Mutations in a minibinder against thioredoxin-dependent peroxiredoxin

Target, thioredoxin-dependent peroxiredoxin: MMQAAETQKQPAAGTPAPDFSLTTSDGSQISLKDYRGKWVVLYFYPKDFTSGCTMEARNFQRDLAKFEQADAVVLGVSVDTAQSHKDFCAKEGLNFKLLADPDAKVSTEYGSVMDYKGATLAARNTFIVNPKGEIAKVYIGVKPADHSEQVLKDLAELKKS

Starting binder: QSKETRLKFQWALEDFRLIAEGKITNEADIKDFLKFMRKQQGYFDDDAERMLKRYLKEILKKQ

Structure prediction before any mutation:
Amino acid sequence: MMQAAETQKQPAAGTPAPDFSLTTSDGSQISLKDYRGKWVVLYFYPKDFTSGCTMEARNFQRDLAKFEQADAVVLGVSVDTAQSHKDFCAKEGLNFKLLADPDAKVSTEYGSVMDYKGATLAARNTFIVNPKGEIAKVYIGVKPADHSEQVLKDLAELKKS
Amino acid sequence: QSKETRLKFQWALEDFRLIAEGKITNEADIKDFLKFMRKQQGYFDDDAERMLKRYLKEILKKQ
């Protein structure tokens, strides 16, 4: 049975990752193209301060040194404001950047929205972007508990290619 | 209930409150939202669905 297919489509592996420019948790503005030469783990999540999103962020923080050793940057995206992200990073001790997408424009470009009867939040999807700015791997509907470890494993395999 | 199952239910309740609070007024709305959750949330399995469905039916009774 075809999964109840979403009407939205994610950027496919092997294609250019859509560029964007967003305000970060530290108030700076960044673009995806600023990370050429590095791997990017770009993960979307619904809402700051919720238990699933907190678990996911904590696991990425736990593994952050391993991502950095692999020349990878972790970036999280949600529709929360930059101020909410700042507060969330401070509360949870997060040393990677969270990006504010309050109009869900970037989340929409990545086919990564939850849209239910007028409520729009980012979906739990993750993209690995390679140093050339191309999508290397797509994860849809991730489970918070074991996602960071799976991304690390897959990143190691991708780097061997 | 296992720890994993309790976490999944907690996540399902939070997602319900974020996305659909105030939008479930009958049994058909429950079925529609559970289908949406199955499509959208990778953690949302048979156990999480069963528990959320029970919760939503209970809150409908109290309306």

All structures and outcomes here were predicted rather than measured, and real binding may differ.

Candidate 1 had asparagine in place of Gln40, which lay in the binder's second helix against target Met114. The mutation was predicted to render the binder far less potent than the baseline, the starting design. No reliable pose emerged, though the shorter side chain may have fallen short of Met114.

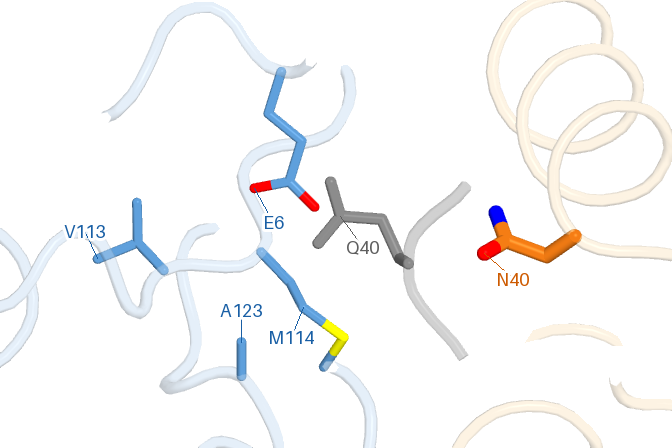
Asparagine in place of Gln40, overlaid on the baseline pose near target Val113 and Met114, with the old side chain gray, the new one orange and target residues blue. Only one of the repeated predictions is pictured each time, with dashes for its possible hydrogen bonds; the text goes by what most predictions agree on, which may be fewer bonds.

Candidate 2 had histidine in place of Asp29, a second-helix residue salt-bridged to target Lys117. Per the model, this probably lowered affinity sharply, and the baseline stayed. The binder could not be placed with confidence, plausibly because histidine lacks the negative charge that paired with the lysine.

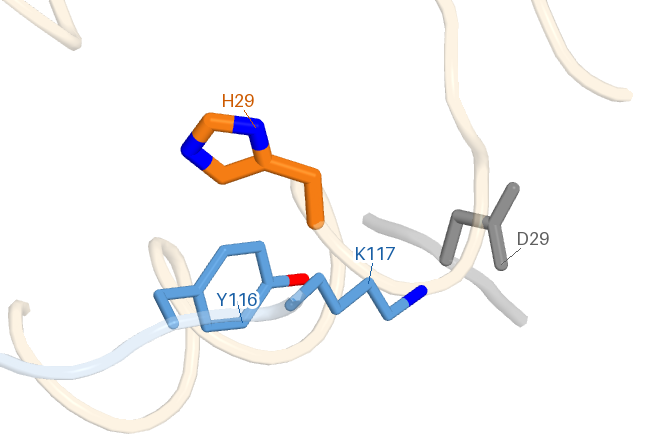
Histidine in place of Asp29, overlaid on the baseline pose near target Tyr116 and Lys117.

Candidate 3 carried valine in place of Asp32, which only grazed target Tyr116 from the second helix. For this binder, the mutation was predicted to hinder binding severely and was dropped. The pose was uncertain, and so faint an original contact did not explain the loss.

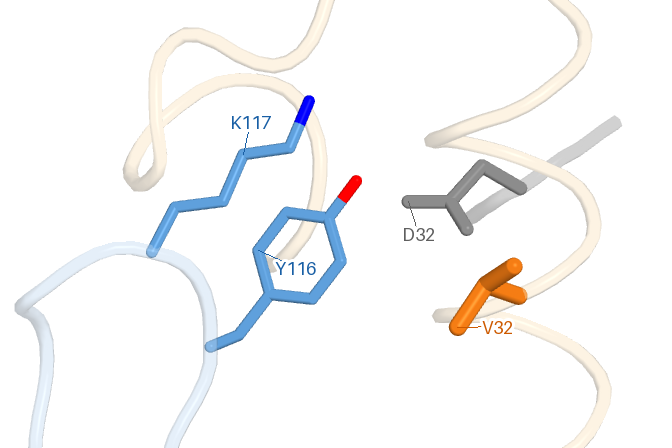
Valine in place of Asp32, overlaid on the baseline pose near target Tyr116 and Lys117.

Candidate 4 put methionine in place of Gln40, beside target Met114. Predicted binding with methionine worsened greatly, leaving the baseline unchanged. No dependable complex was obtained, suggesting that a nonpolar chain of similar length could not stand in for the amide here.

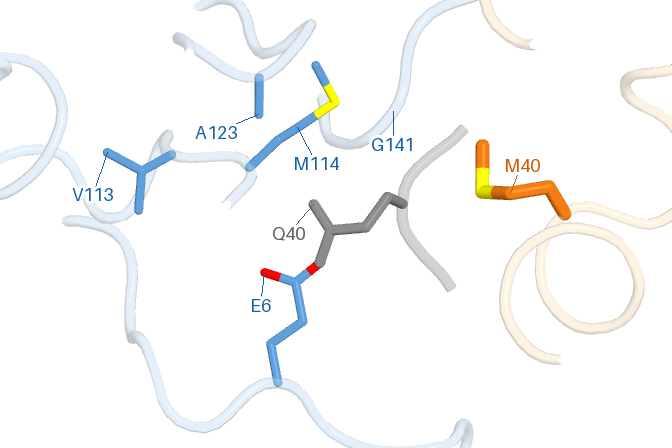
Methionine in place of Gln40, overlaid on the baseline pose near target Met114 and Ala123.

Candidate 5 combined serine in place of Glu14 with histidine in place of Gln40. Glu14, in the first helix, touched target Thr50 and hydrogen-bonded to the backbone and side chain of target Ser51, while Gln40 met target Met114. The computed effect on binding was strongly negative, and neither mutation was kept. The pose was unresolved. Serine may have been too short for those bonds, but its share of the loss was not isolated.

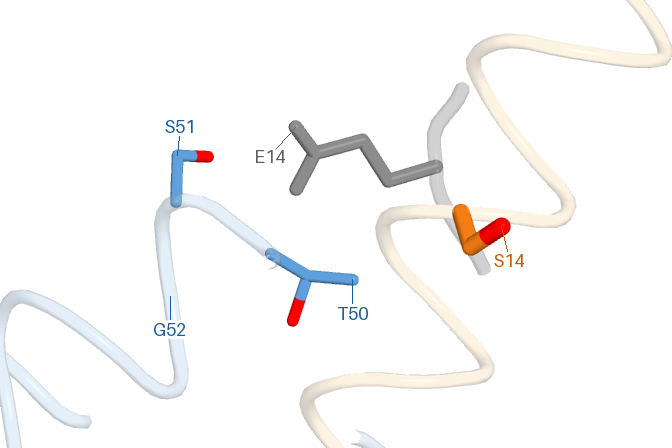
Serine in place of Glu14, overlaid on the baseline pose near target Thr50 and Ser51.

Candidate 6 had leucine in place of Trp11 and isoleucine in place of Gln41. Trp11, in the first helix, covered target Ser51, Gly52, Met55 and Pro144, and the loop residue Gln41 brushed target Met114, Arg124 and Gly141. The pair amounted to a large predicted downgrade to binding and was discarded. No trustworthy pose remained, perhaps because the broad indole ring was gone, although either mutation could have been responsible.

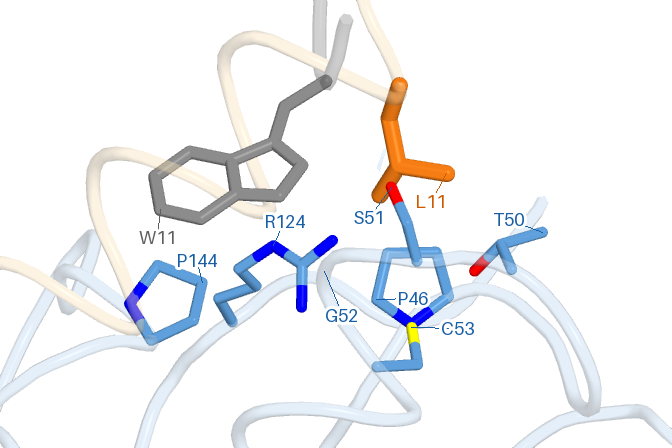
Leucine in place of Trp11, overlaid on the baseline pose near target Ser51, Gly52 and Pro144.

Candidate 7 carried threonine in place of Trp11 and tryptophan in place of Lys23. Trp11 rested on the patch around target Ser51, while Lys23, in a binder loop, lay along target Lys117 and hydrogen-bonded to its backbone. Together the mutations rendered the binder much less potent in the prediction, so the baseline stood. Placement was unreliable, and lost packing or a lost hydrogen bond could each have contributed.

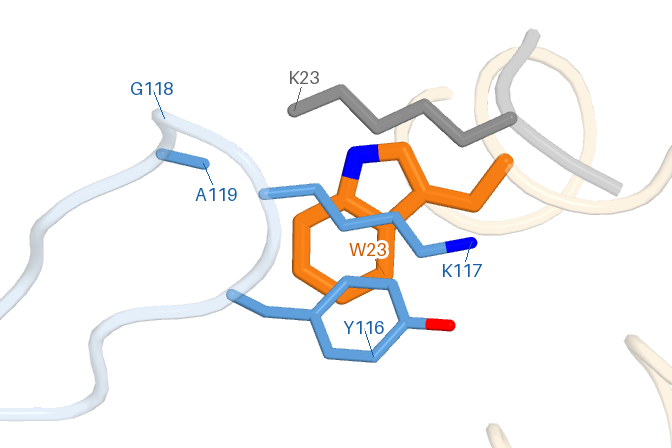
Tryptophan in place of Lys23, overlaid on the baseline pose near target Tyr116 and Lys117.

Candidate 8 had leucine in place of Gln10, a first-helix residue that skimmed target Ser51, and valine in place of Gln40, next to target Met114. Per the model, the pair probably cut affinity steeply, and it was set aside. The complex was poorly defined. Valine's low helix propensity may have mattered in this setting, but the two mutations could not be separated.

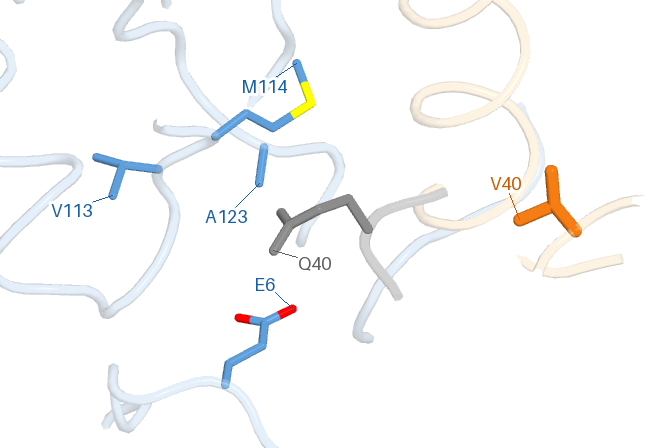
Valine in place of Gln40, overlaid on the baseline pose near target Val113 and Met114.

Candidate 9 put tryptophan in place of Gln40, the neighbor of target Met114. For this binder, tryptophan was expected to hinder binding greatly and was not retained. The model found no convincing pose, possibly because the bulky ring did not fit where glutamine had.

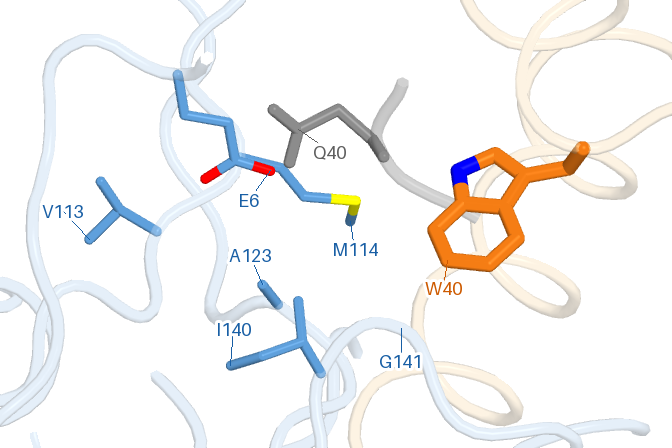
Tryptophan in place of Gln40, overlaid on the baseline pose near target Met114, Ile140 and Gly141.

Candidate 10 had tyrosine in place of Asp29, the salt-bridge partner of target Lys117. Modelled binding with tyrosine worsened sharply, and the baseline remained. No contacts could be assigned, but the similar result with histidine suggested that the negative charge mattered.

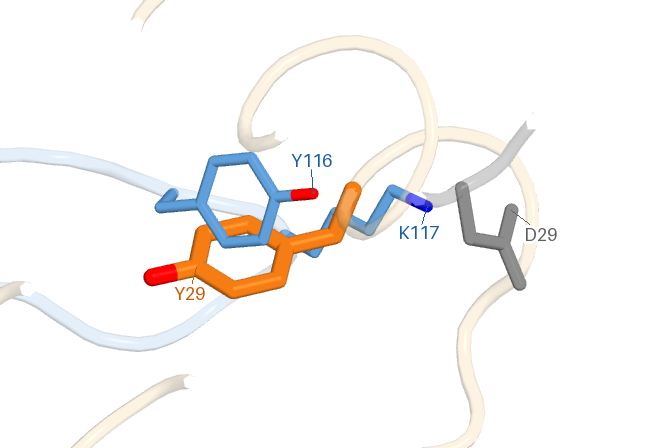
Tyrosine in place of Asp29, overlaid on the baseline pose near target Tyr116 and Lys117.

Candidate 11 carried phenylalanine in place of Gln40, again at the contact with target Met114. The predicted effect on binding was heavily negative, so glutamine stayed. The pose was indeterminate. As with methionine and tryptophan, extra hydrophobic surface apparently did not compensate for losing glutamine.

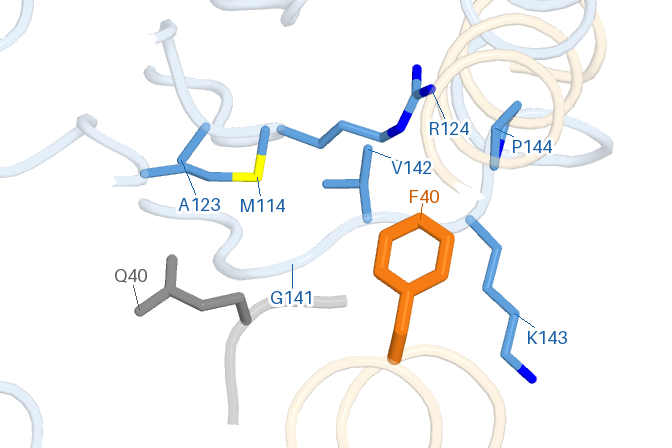
Phenylalanine in place of Gln40, overlaid on the baseline pose near target Met114 and Arg124.

Candidate 12 had leucine in place of Phe33, which pressed against target Tyr116 from the second helix. This was best read as a major downgrade to predicted binding, and it was not carried forward. Without a settled pose the reason was tentative, but leucine may have been a poor substitute for contact between two aromatic rings.

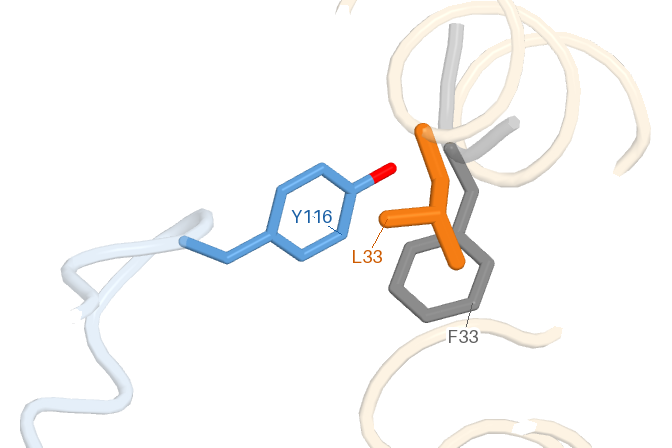
Leucine in place of Phe33, overlaid on the baseline pose near target Tyr116.

Candidate 13 combined tyrosine in place of Glu14 with arginine in place of Ile19, both in the first helix. Glu14 touched target Thr50 and hydrogen-bonded to target Ser51, while Ile19 sat against target Met114 and Tyr116. The pair was predicted to render the binder far less potent and was dropped. No credible arrangement emerged. Lost hydrogen bonds, a charge at a nonpolar contact, or both could have been the cause.

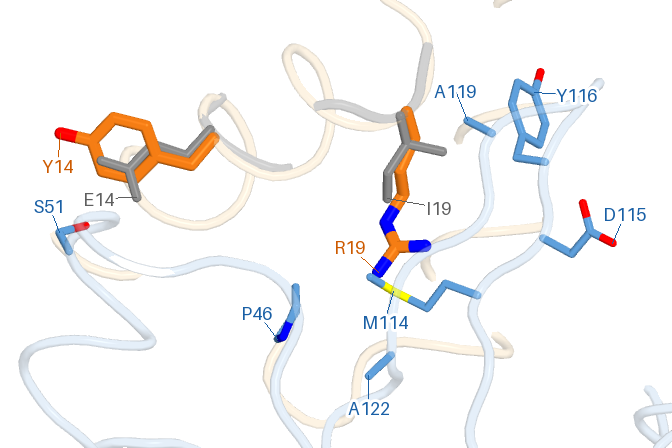
Tyrosine in place of Glu14 and arginine in place of Ile19, overlaid on the baseline pose near target Ser51, Met114 and Tyr116.

Candidate 14 had histidine in place of Gln40 and glutamate in place of Gly42. Gln40 contacted target Met114, and Gly42, in a binder loop, shared a backbone-to-backbone hydrogen bond with target Gly141. Per the model, affinity probably fell a long way, and the baseline stood. The binder's position was uncertain. The loop may have needed glycine's flexibility, though replacing Gln40 could have sufficed.

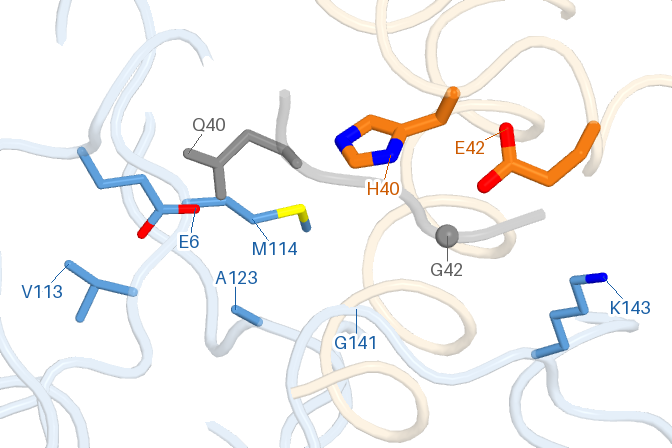
Histidine in place of Gln40 and glutamate in place of Gly42, overlaid on the baseline pose near target Met114 and Gly141.

Candidate 15 had asparagine in place of Glu14 and glutamate in place of Gln41. Glu14 engaged target Thr50 and Ser51, while Gln41 lightly touched target Met114, Arg124 and Gly141. For this binder, the pair was predicted to help binding greatly, and it became the baseline. In a shifted pose, Asn14 hydrogen-bonded to target Ser51 and the backbone of target Phe49, and Glu41 formed a salt bridge with target Arg124. Binder Asp15 now met target Thr50 and bonded to the Ser51 backbone. Binder Trp11 gained a backbone hydrogen bond to target Ser51 but left Gly52 and Pro144, and binder Leu18 left target Leu121. The new charge pair and hydrogen bonds plausibly outweighed the lost packing, but neither mutation could be credited alone.

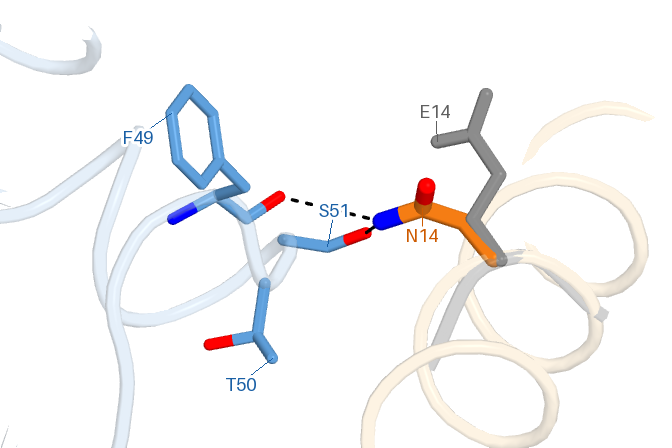
Asparagine in place of Glu14 near target Phe49, Thr50 and Ser51, with the earlier binder overlaid on this candidate's pose.

Candidate 16 put tyrosine in place of Ile19, which in the current baseline touched target Thr50 and Tyr116. Predicted binding with tyrosine improved, and the mutation joined the baseline. Tyr19 nestled against target Pro46, Lys47, Thr50 and Leu121 and hydrogen-bonded to Thr50. Binder Trp11 reached target Thr54 while losing its backbone bond to Ser51, and binder Tyr43 gained contact with target Met55. Tyrosine probably suited these target loops by offering both a broad ring and a polar hydroxyl.

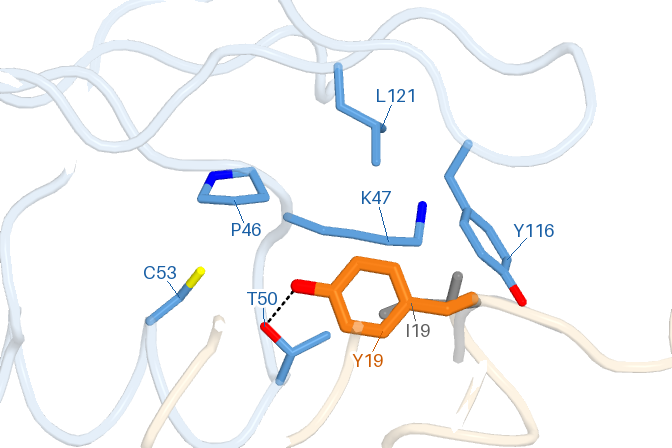
Tyrosine in place of Ile19, near target Pro46, Lys47, Thr50 and Leu121.

Candidate 17 carried valine in place of Gln40 and aspartate in place of Glu41. In this baseline, Gln40 hydrogen-bonded to target Arg124 and Glu41 leaned on target Lys143. The computed effect on binding was about neutral, and neither mutation was adopted. Val40 touched target Met114 and bonded through its backbone to Arg124, Asp41 hydrogen-bonded to target Ser51, and binder Phe36 reached target Leu121. New contacts seemingly balanced the old. The contrast with candidate 8 suggested that tolerance of valine depended on the pose or the accompanying mutation.

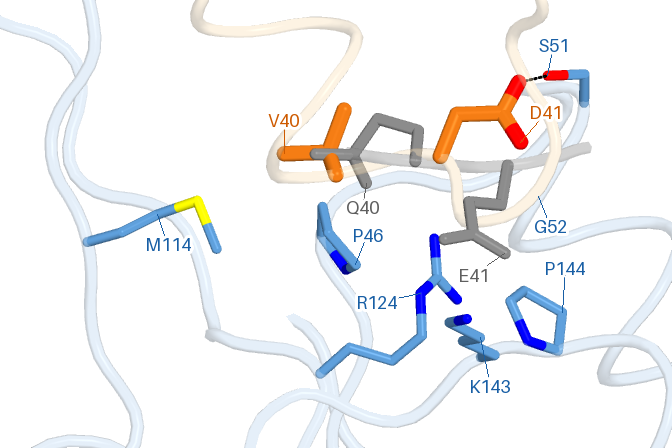
Valine in place of Gln40 and aspartate in place of Glu41, near target Ser51, Met114, Arg124 and Lys143.

The best design overall was candidate 16, carrying Asn14, Tyr19 and Glu41, with a confidently modelled interface and far better predicted binding than the start: QSKETRLKFQWALNDFRLYAEGKITNEADIKDFLKFMRKQEGYFDDDAERMLKRYLKEILKKQ

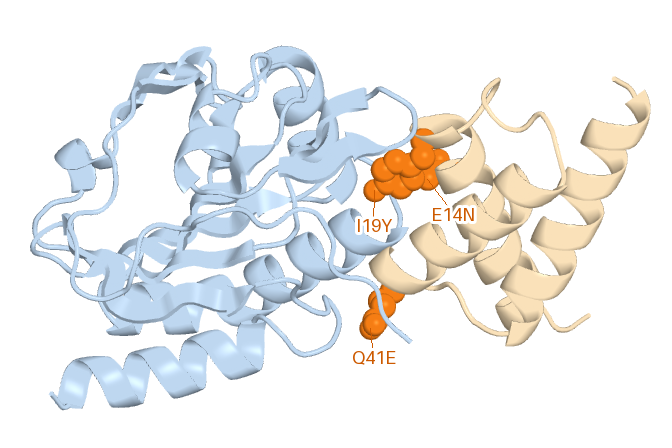
The whole final complex, with the target pale blue, the binder pale orange and side chains that differ from the start as orange spheres.

The predictions favored a binder that gripped two stretches of the target. Along target Pro46 to Thr54, they favored a large aromatic at binder position 11, short hydrogen-bonding side chains at 14 and 15, nonpolar packing at 18 and tyrosine at 19. Along target Met114 to Lys117, they favored aromatic rings at binder positions 33 and 36 and a negative charge at 29, supported by binder Ala20 and Lys23. Binder Gln40, Glu41 and Tyr43 completed the interface at target Arg124, Lys143 and Arg58, respectively. Several of these preferences rested only on modelled contacts or paired mutations.

The changes to avoid, as predicted in the starting design, were removing the charge of Asp29, the ring of Phe33 or the aspartate at position 32, and replacing Gln40 on its own. Smaller residues at position 11 also fared badly, though they were tried only in pairs.